A surface that mixes charged side chains, exposed backbone and nonpolar patches poses a problem of exchange: whatever a binder offers must make up for the water it displaces. The site in this case, formed mostly by the strands and loops of a YhcH/YjgK/YiaL family protein from Fusobacterium, was such a surface.

The target sequence was: MIYDKIENIGRYLGISNYLDQAIRYIMTGNYQKAEYGRNVVAGEDIYYNCPEGAMAKNVEGMDYEYHRTYIDIHIPLKGKENIAFFEMKQGKEVKSYEEENDYGLYQGIAEGKLCIKEGEFLMLFPEEVHLALMKVEEEATPIEKVIFKVRAK

The starting design, a helical minibinder of 88 residues, was: SEAERLRAEVLERAKRAAIRYLEEEVAELEARGAKPEVIEAVRRQLRFVKRTSAEELYKMLFRGGYYDYGPYMYVFFKEALAGLEALR

This is the structural model for those sequences.
């Protein structure tokens, strides 16, 4: 996983063609004008979701997810969230990977978490197990964010 | 057909579970005196789920990540998947 400032995202050019295209799009700043729902950059290869009414809140007891087809790039537009994670072999599979929807589910104890705020991003590669929209403060707080989906190969 | 009706009932129950989850969240936030903008964010989610068909809610799995849209979609999908599996 890669945690950095948006202004530094150009450091990660050269990993793959799709990721380069996504990074260059992010550097334009155009994602900040996201519409709620799905926003297309390049067909099914690169798009980003902007969930309506998103909240960083208590996620106790929820399963962690991972992907294989897409790289996730979580970018807060307003507000902040915690994203928790653990190594896959430290957890227990509770749902086998499903290719149609690009996810599988794991249960486990967080080995760490990162507070992601405005001007930052968290990039999650295939099979990196994570749980997003975790509260940062005692009470639930609104967040505006986009999640890029970038074809890994 | 009967199979189509049973599937529709499963998805409709899942939608009601998501609605109940969100309604309970609004009630909790109101009881705690949460800020109006926090309550309104959850009310926007509730309105979205209420006006979206159960079939369209199910199709959101195929258009976005399982958790991209928040915990209420987790409630919906867990109920829908469990119910559809029980019909097999």
């Amino acid at each position: 996983m890669i945690y950095d400032k948006i202004e530094n995202i150009g450091r990660y050019l050269g990993i793959s063609n799709y990721l380069d295209q996504a990074i260059r799009y992010i550097m334009t700043g155009n994602y900040q004008k996201a519409e709620y729902g799905r926003n297309v950059v390049a067909g099914e290869d690169i798009y980003y979701n902007c969930p309506e009414g998103a909240m960083a809140k208590n996620v106790e007891g929820m399963d962690y997810e991972y992907h294989r087809t897409y790289i996730d790039i979580h970018i807060p537009l307003k507000g902040k969230e915690n994203i928790a994670f653990f190594e896959m072999k430290q957890g227990k599979e509770v749902k086998s990977y499903e290719e149609e929807n690009d996810y599988g589910l794991y249960q486990g104890i967080a080995e760490g978490k990162l507070c992601i705020k405005e001007g930052e991003f968290l990039m999650l590669f295939p099979e990196e197990v994570h749980l997003a929209l975790m509260k940062v403060e005692e009470e639930a707080t609104p967040i505006e964010k986009v999640i890029f989906k970038v074809r890994a190969k | 057909s009967e199979a189509e009706r049973l599937r529709a009932e499963v998805l409709e129950r899942a939608k009601r579970a998501a609605i109940r989850y969100l309604e309970e969240e609004v009630a909790e936030l109101e009881a705690r005196g949460a800020k109006p903008e926090v309550i309104e964010a959850v009310r926007r989610q509730l309105r979205f789920v209420k006006r979206t068909s159960a079939e369209e809610l199910y199709k959101m799995l195929f258009r976005g990540g399982y958790y991209d849209y928040g915990p209420y979609m987790y409630v919906f999908f867990k109920e829908a998947l469990a119910g559809l599996e029980a019909l097999r």

Each mutant was made from the working design, the best ranked up to that point, and compared with it. All structures and binding effects were computed estimates, which only experiment could confirm.

What R51E did, in the prediction, was leave binding about as it was. Arg51, on the binder's second helix, had only grazed the target's Glu52, and the glutamate found no lasting partner. Reversing the charge of so loosely engaged a residue apparently mattered little, and the change was not kept.

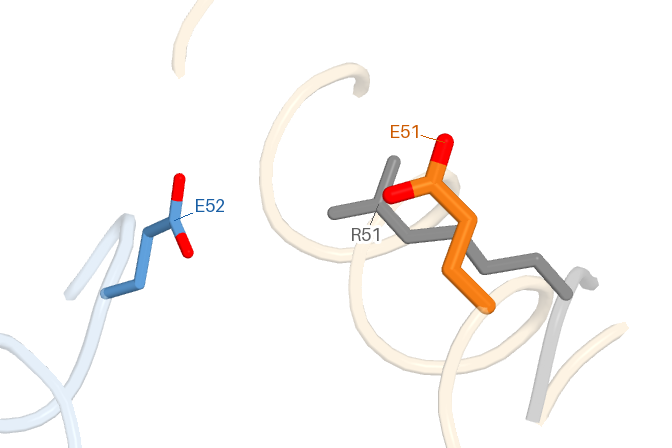
R51E beside the target's Glu52, with the old side chain in gray, the new one in orange and target residues in blue. The close-ups each come from a single predicted structure, whose polar contacts are dashed; some don't hold up in repeat predictions, and the text doesn't count them.

For V42A, predicted binding was higher. Val42, also on the second helix, had rested against the target's Met55, which alanine scarcely reached, and the binder's Arg44 gained a salt bridge to the target's Glu52. The smaller side chain may have let the helix settle more favorably. This mutant became the working design.

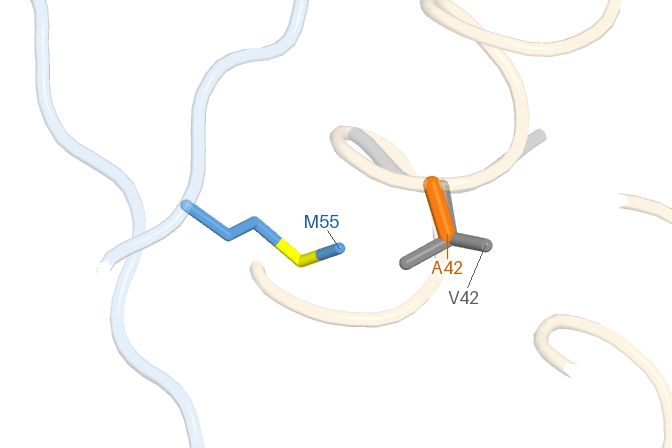
V42A beside the target's Met55.

The R44E mutant was computed to perform worse than the working design. From the second helix, Arg44 had lain across the target's Tyr36, Glu52 and Gly53, hydrogen-bonding to Tyr36 and forming salt bridges with Glu52 and Glu144. Glutamate retained only the Gly53 contact, probably because it was both shorter and repelled by the acidic neighbors. Arginine stayed.

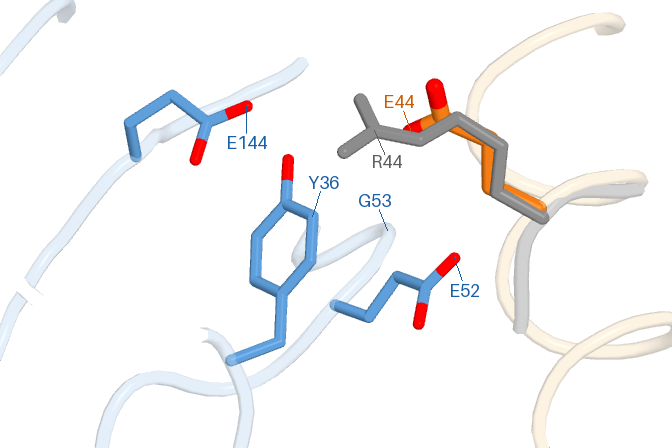
R44E among the target's Tyr36, Glu52, Gly53 and Glu144.

The change R63V was classed as reducing predicted affinity, and was discarded. Arg63, on the third helix, had touched the target's Arg38 and Tyr47, with a hydrogen bond from its own backbone to Tyr47. Valine preserved these contacts and removed the positive charge near Arg38, so the local chemistry did not explain the decline. Farther away, the binder's Val38 lost contact with the target's Pro142.

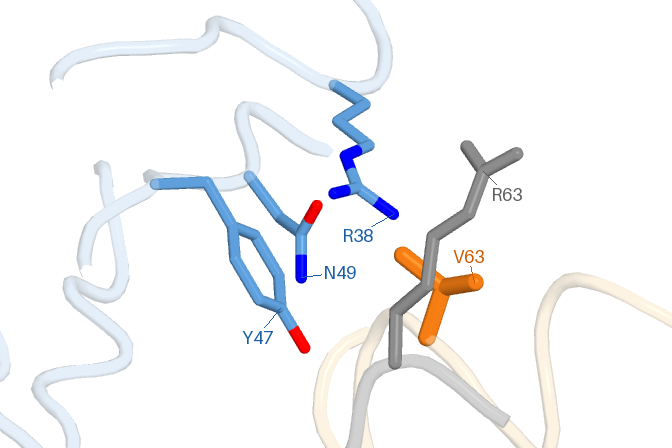
R63V near the target's Arg38, Tyr47 and Asn49.

The modelled effect of R44M was to strengthen binding. Methionine gave up arginine's hydrogen bond and both salt bridges, yet still covered the target's Tyr36, Glu52 and Gly53. This suggested that arginine's useful feature had been its long, flexible chain, which methionine supplied without the cost of desolvating a charge. Elsewhere, the backbone of the binder's Phe62 gained a hydrogen bond to the target's Asn101, while the binder's Tyr66 left the target's Leu105. Met44 was carried forward.

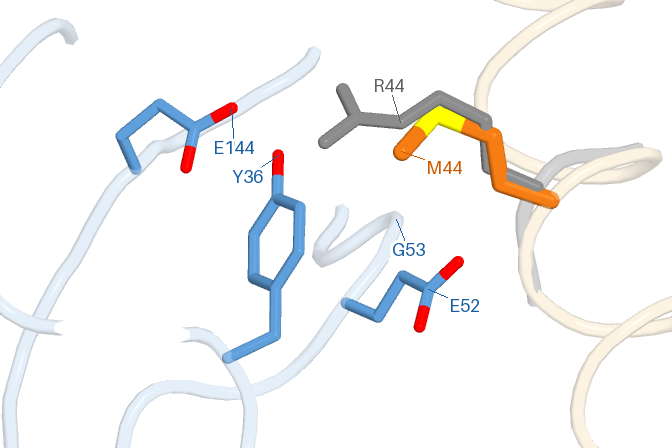
R44M among the target's Tyr36, Glu52, Gly53 and Glu144.

With M44L, computed binding was lower. Leucine still met the target's Glu52 and Gly53 but lost Tyr36, as glutamate had. Hydrophobicity alone therefore seemed insufficient, since the two side chains that fared better here both reached the aromatic residue. Methionine was retained.

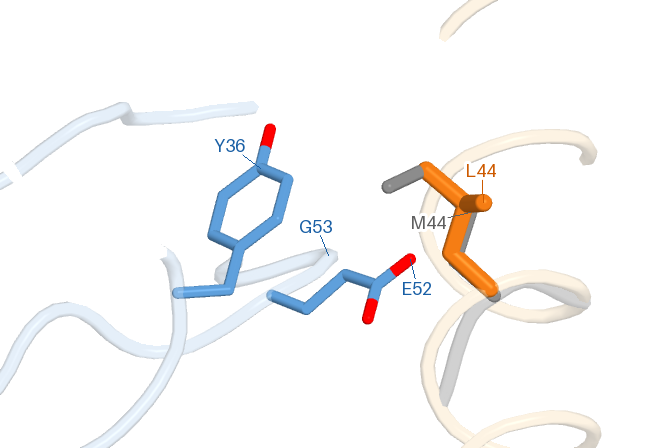
M44L against the target's Tyr36, Glu52 and Gly53.

The L81D mutant was predicted to bind on a par with the working design. On the fourth helix, leucine's packing against the target's Lys95 gave way to a salt bridge with the same lysine, but the new carboxylate also lay near the target's Glu98. Attraction and repulsion may have roughly cancelled, and Leu81 remained.

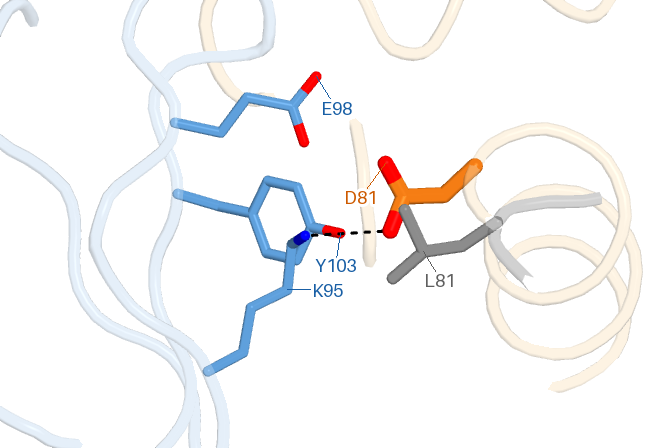
L81D near the target's Lys95, Glu98 and Tyr103.

The prediction for A42H was a loss of affinity. Histidine restored packing on the target's Met55 and added a hydrogen bond to its Lys57, but the binder's nearby Val38 and Ala41 lost their respective contacts with the target's Pro142 and Gly53. Alanine had now outranked two larger residues, consistent with bulk here disturbing the seating of the helix, and it was kept.

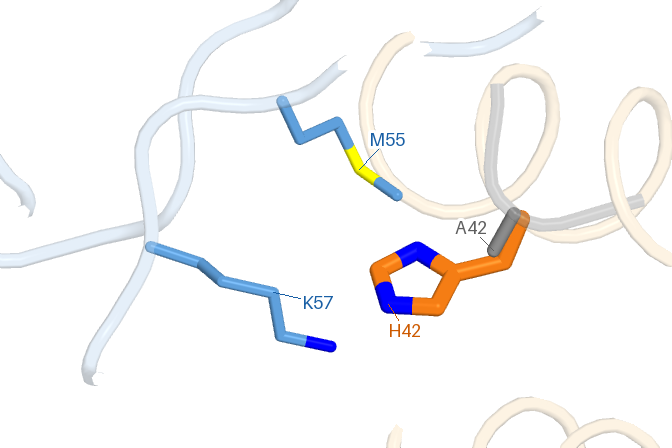
A42H beside the target's Met55 and Lys57.

What P71A did was leave modelled binding essentially unaltered. Pro71, early in the fourth helix, had touched the target's Lys57 and Met62, whereas alanine held only Met62. The interface appeared able to absorb that loss, but with nothing gained, proline stayed.

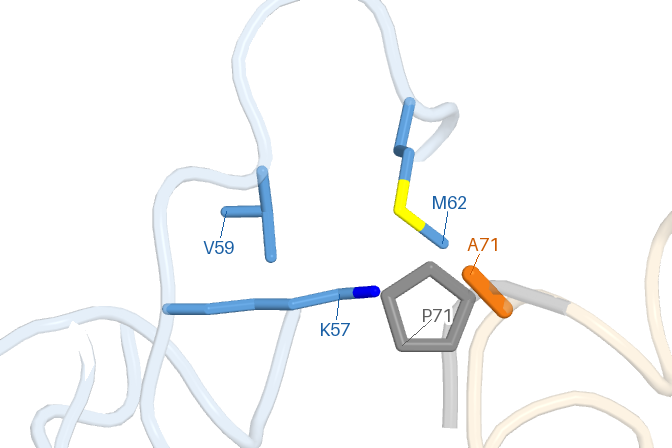
P71A near the target's Lys57, Val59 and Met62.

For R63P, expected binding was steady. Proline gave up contact with the target's Arg38, kept the backbone hydrogen bond to its Tyr47, and nestled against its Tyr47 and Tyr70. The binder's adjacent Gly64 gained a main-chain hydrogen bond with the target's Asn101. Such compensation might explain why proline was tolerated where valine was not. The working design kept Arg63.

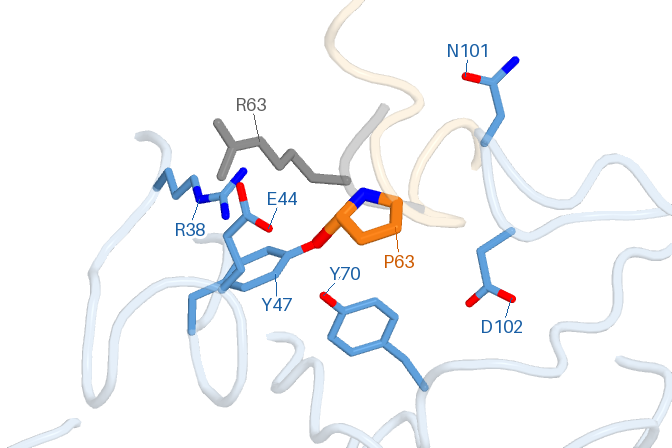
R63P with target residues including Arg38, Tyr47, Tyr70 and Asn101.

Against the target, the Y67S mutant was predicted to outperform the working design. Tyr67, in the loop between the third and fourth helices, had contacted the target's Met62, Asp63, Glu65 and Leu131 and hydrogen-bonded to the backbone of Asp63. Serine kept the Glu65 contact and bonded instead to the backbone of the target's Ala132. Meanwhile the binder's Tyr66 exchanged the target's Tyr103 for Met62, and its Phe48 replaced Met44 against the target's Glu52. A small polar residue plausibly allowed the loop and its surroundings a better fit. The change was adopted.

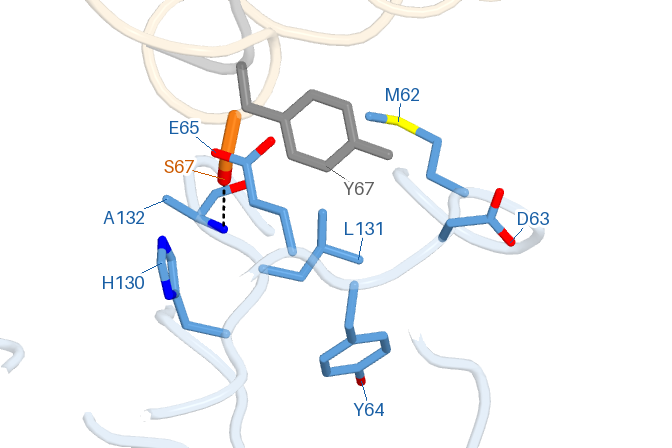
Y67S with target residues including Met62, Asp63, Glu65, Leu131 and Ala132.

Made in the design containing Ser67, P71A was classed as lowering computed affinity. Proline had by now engaged the target's Val59 as well as Lys57 and Met62, and alanine only brushed the latter two. The binder's Ser67 and Tyr74 also lost their hydrogen bonds to the target's Ala132 and Asp63, respectively. The rearranged loop seemed to depend on the rigid proline, so a change that was neutral in one background proved costly in another. Pro71 was retained.

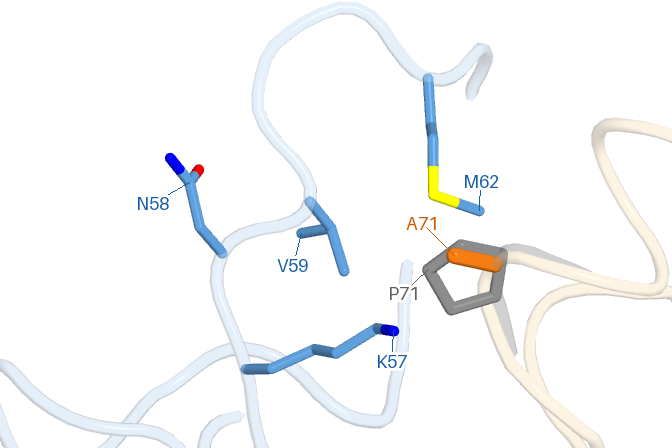
P71A near the target's Lys57, Asn58, Val59 and Met62.

The predicted effect of V38F was to weaken binding. Val38, on the second helix, had fitted against the target's Ala140 and Pro142. Phenylalanine met Thr141 and Pro142 instead, and the binder's Glu37 lost its own hold on that proline. The ring was probably too large for a close fit against this target loop, and the mutant was set aside.

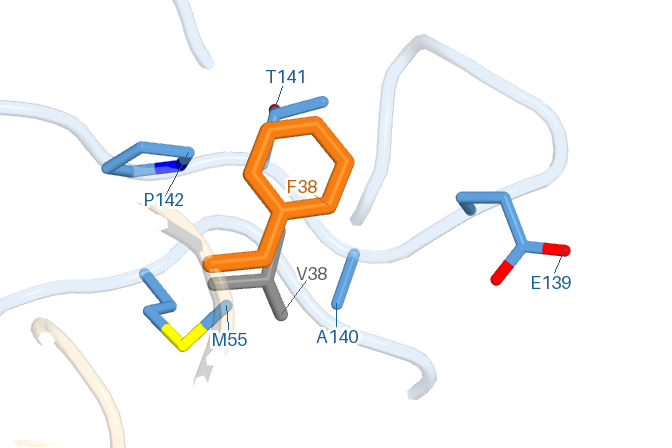
V38F with the target's Met55, Glu139, Ala140, Thr141 and Pro142.

With R32H, modelled binding held level. Arg32, on the first helix, had formed a salt bridge with the target's Glu139, whereas histidine made no persistent contact. Either the ion pair was worth little, or a new hydrogen bond from the binder's Tyr58 to the target's Asn101 offset its loss. The change was not taken forward.

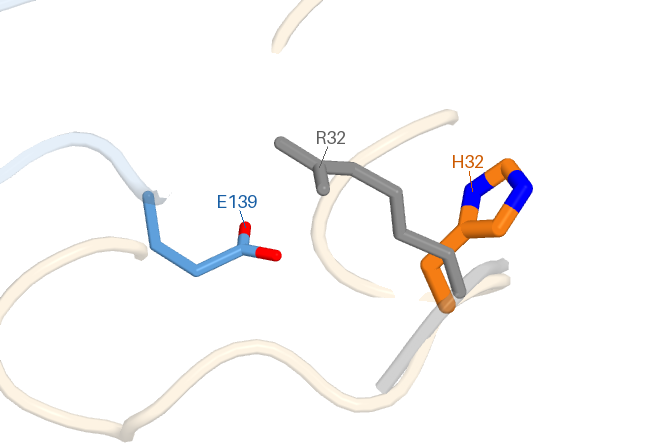
R32H near the target's Glu139.

The F62G mutant performed about as well as the working design in the calculations. Phe62, on the third helix, had leaned on the target's Glu100 and Asn101, while glycine made only glancing contact with its Tyr47 and Asn101. New hydrogen bonds from the backbone of the binder's Tyr66 and Ser67 to the target's Glu65 may have compensated, although the binder's Glu85 lost a salt bridge to the target's Lys95. Phenylalanine remained.

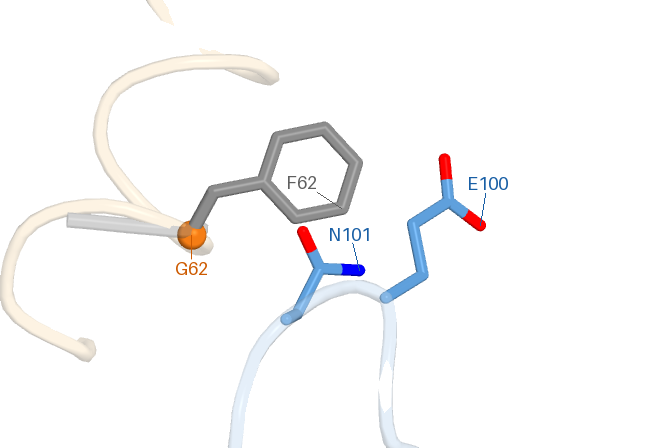
F62G beside the target's Glu100 and Asn101.

The best design of the series combined V42A, R44M and Y67S. It ranked far above the start in predicted binding, and its interface was modelled with confidence.

Its sequence was: SEAERLRAEVLERAKRAAIRYLEEEVAELEARGAKPEVIEAARMQLRFVKRTSAEELYKMLFRGGYSDYGPYMYVFFKEALAGLEALR

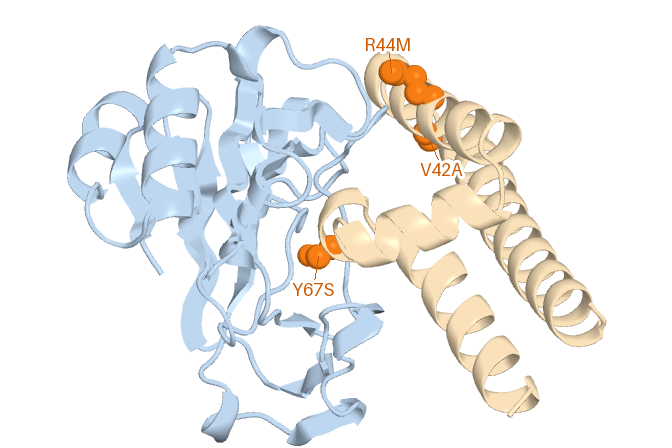
The final complex, with the target in pale blue, the binder in pale orange and the side chains changed by V42A, R44M and Y67S as orange spheres.

The predictions favored a binder whose second helix carried a compact nonpolar residue at position 38, a small one at 42, and a long, uncharged one at 44 that reached the target's Tyr36. In the loop they favored serine at 67, bonded to the target's backbone and supported by proline at 71. The binder's Asp68, Tyr69 and Tyr74 engaged the target's Lys149, Asn49 and Asp63, respectively, but were never varied, while binder positions 32, 51, 62 and 81 each tolerated the one change tried. The predictions disfavored bulky rings at 38 and 42, glutamate or leucine at 44, valine at 63, and alanine at 71 once Ser67 was present. Overall, they appeared to reward side chains of fitting size and reach more than additional salt bridges.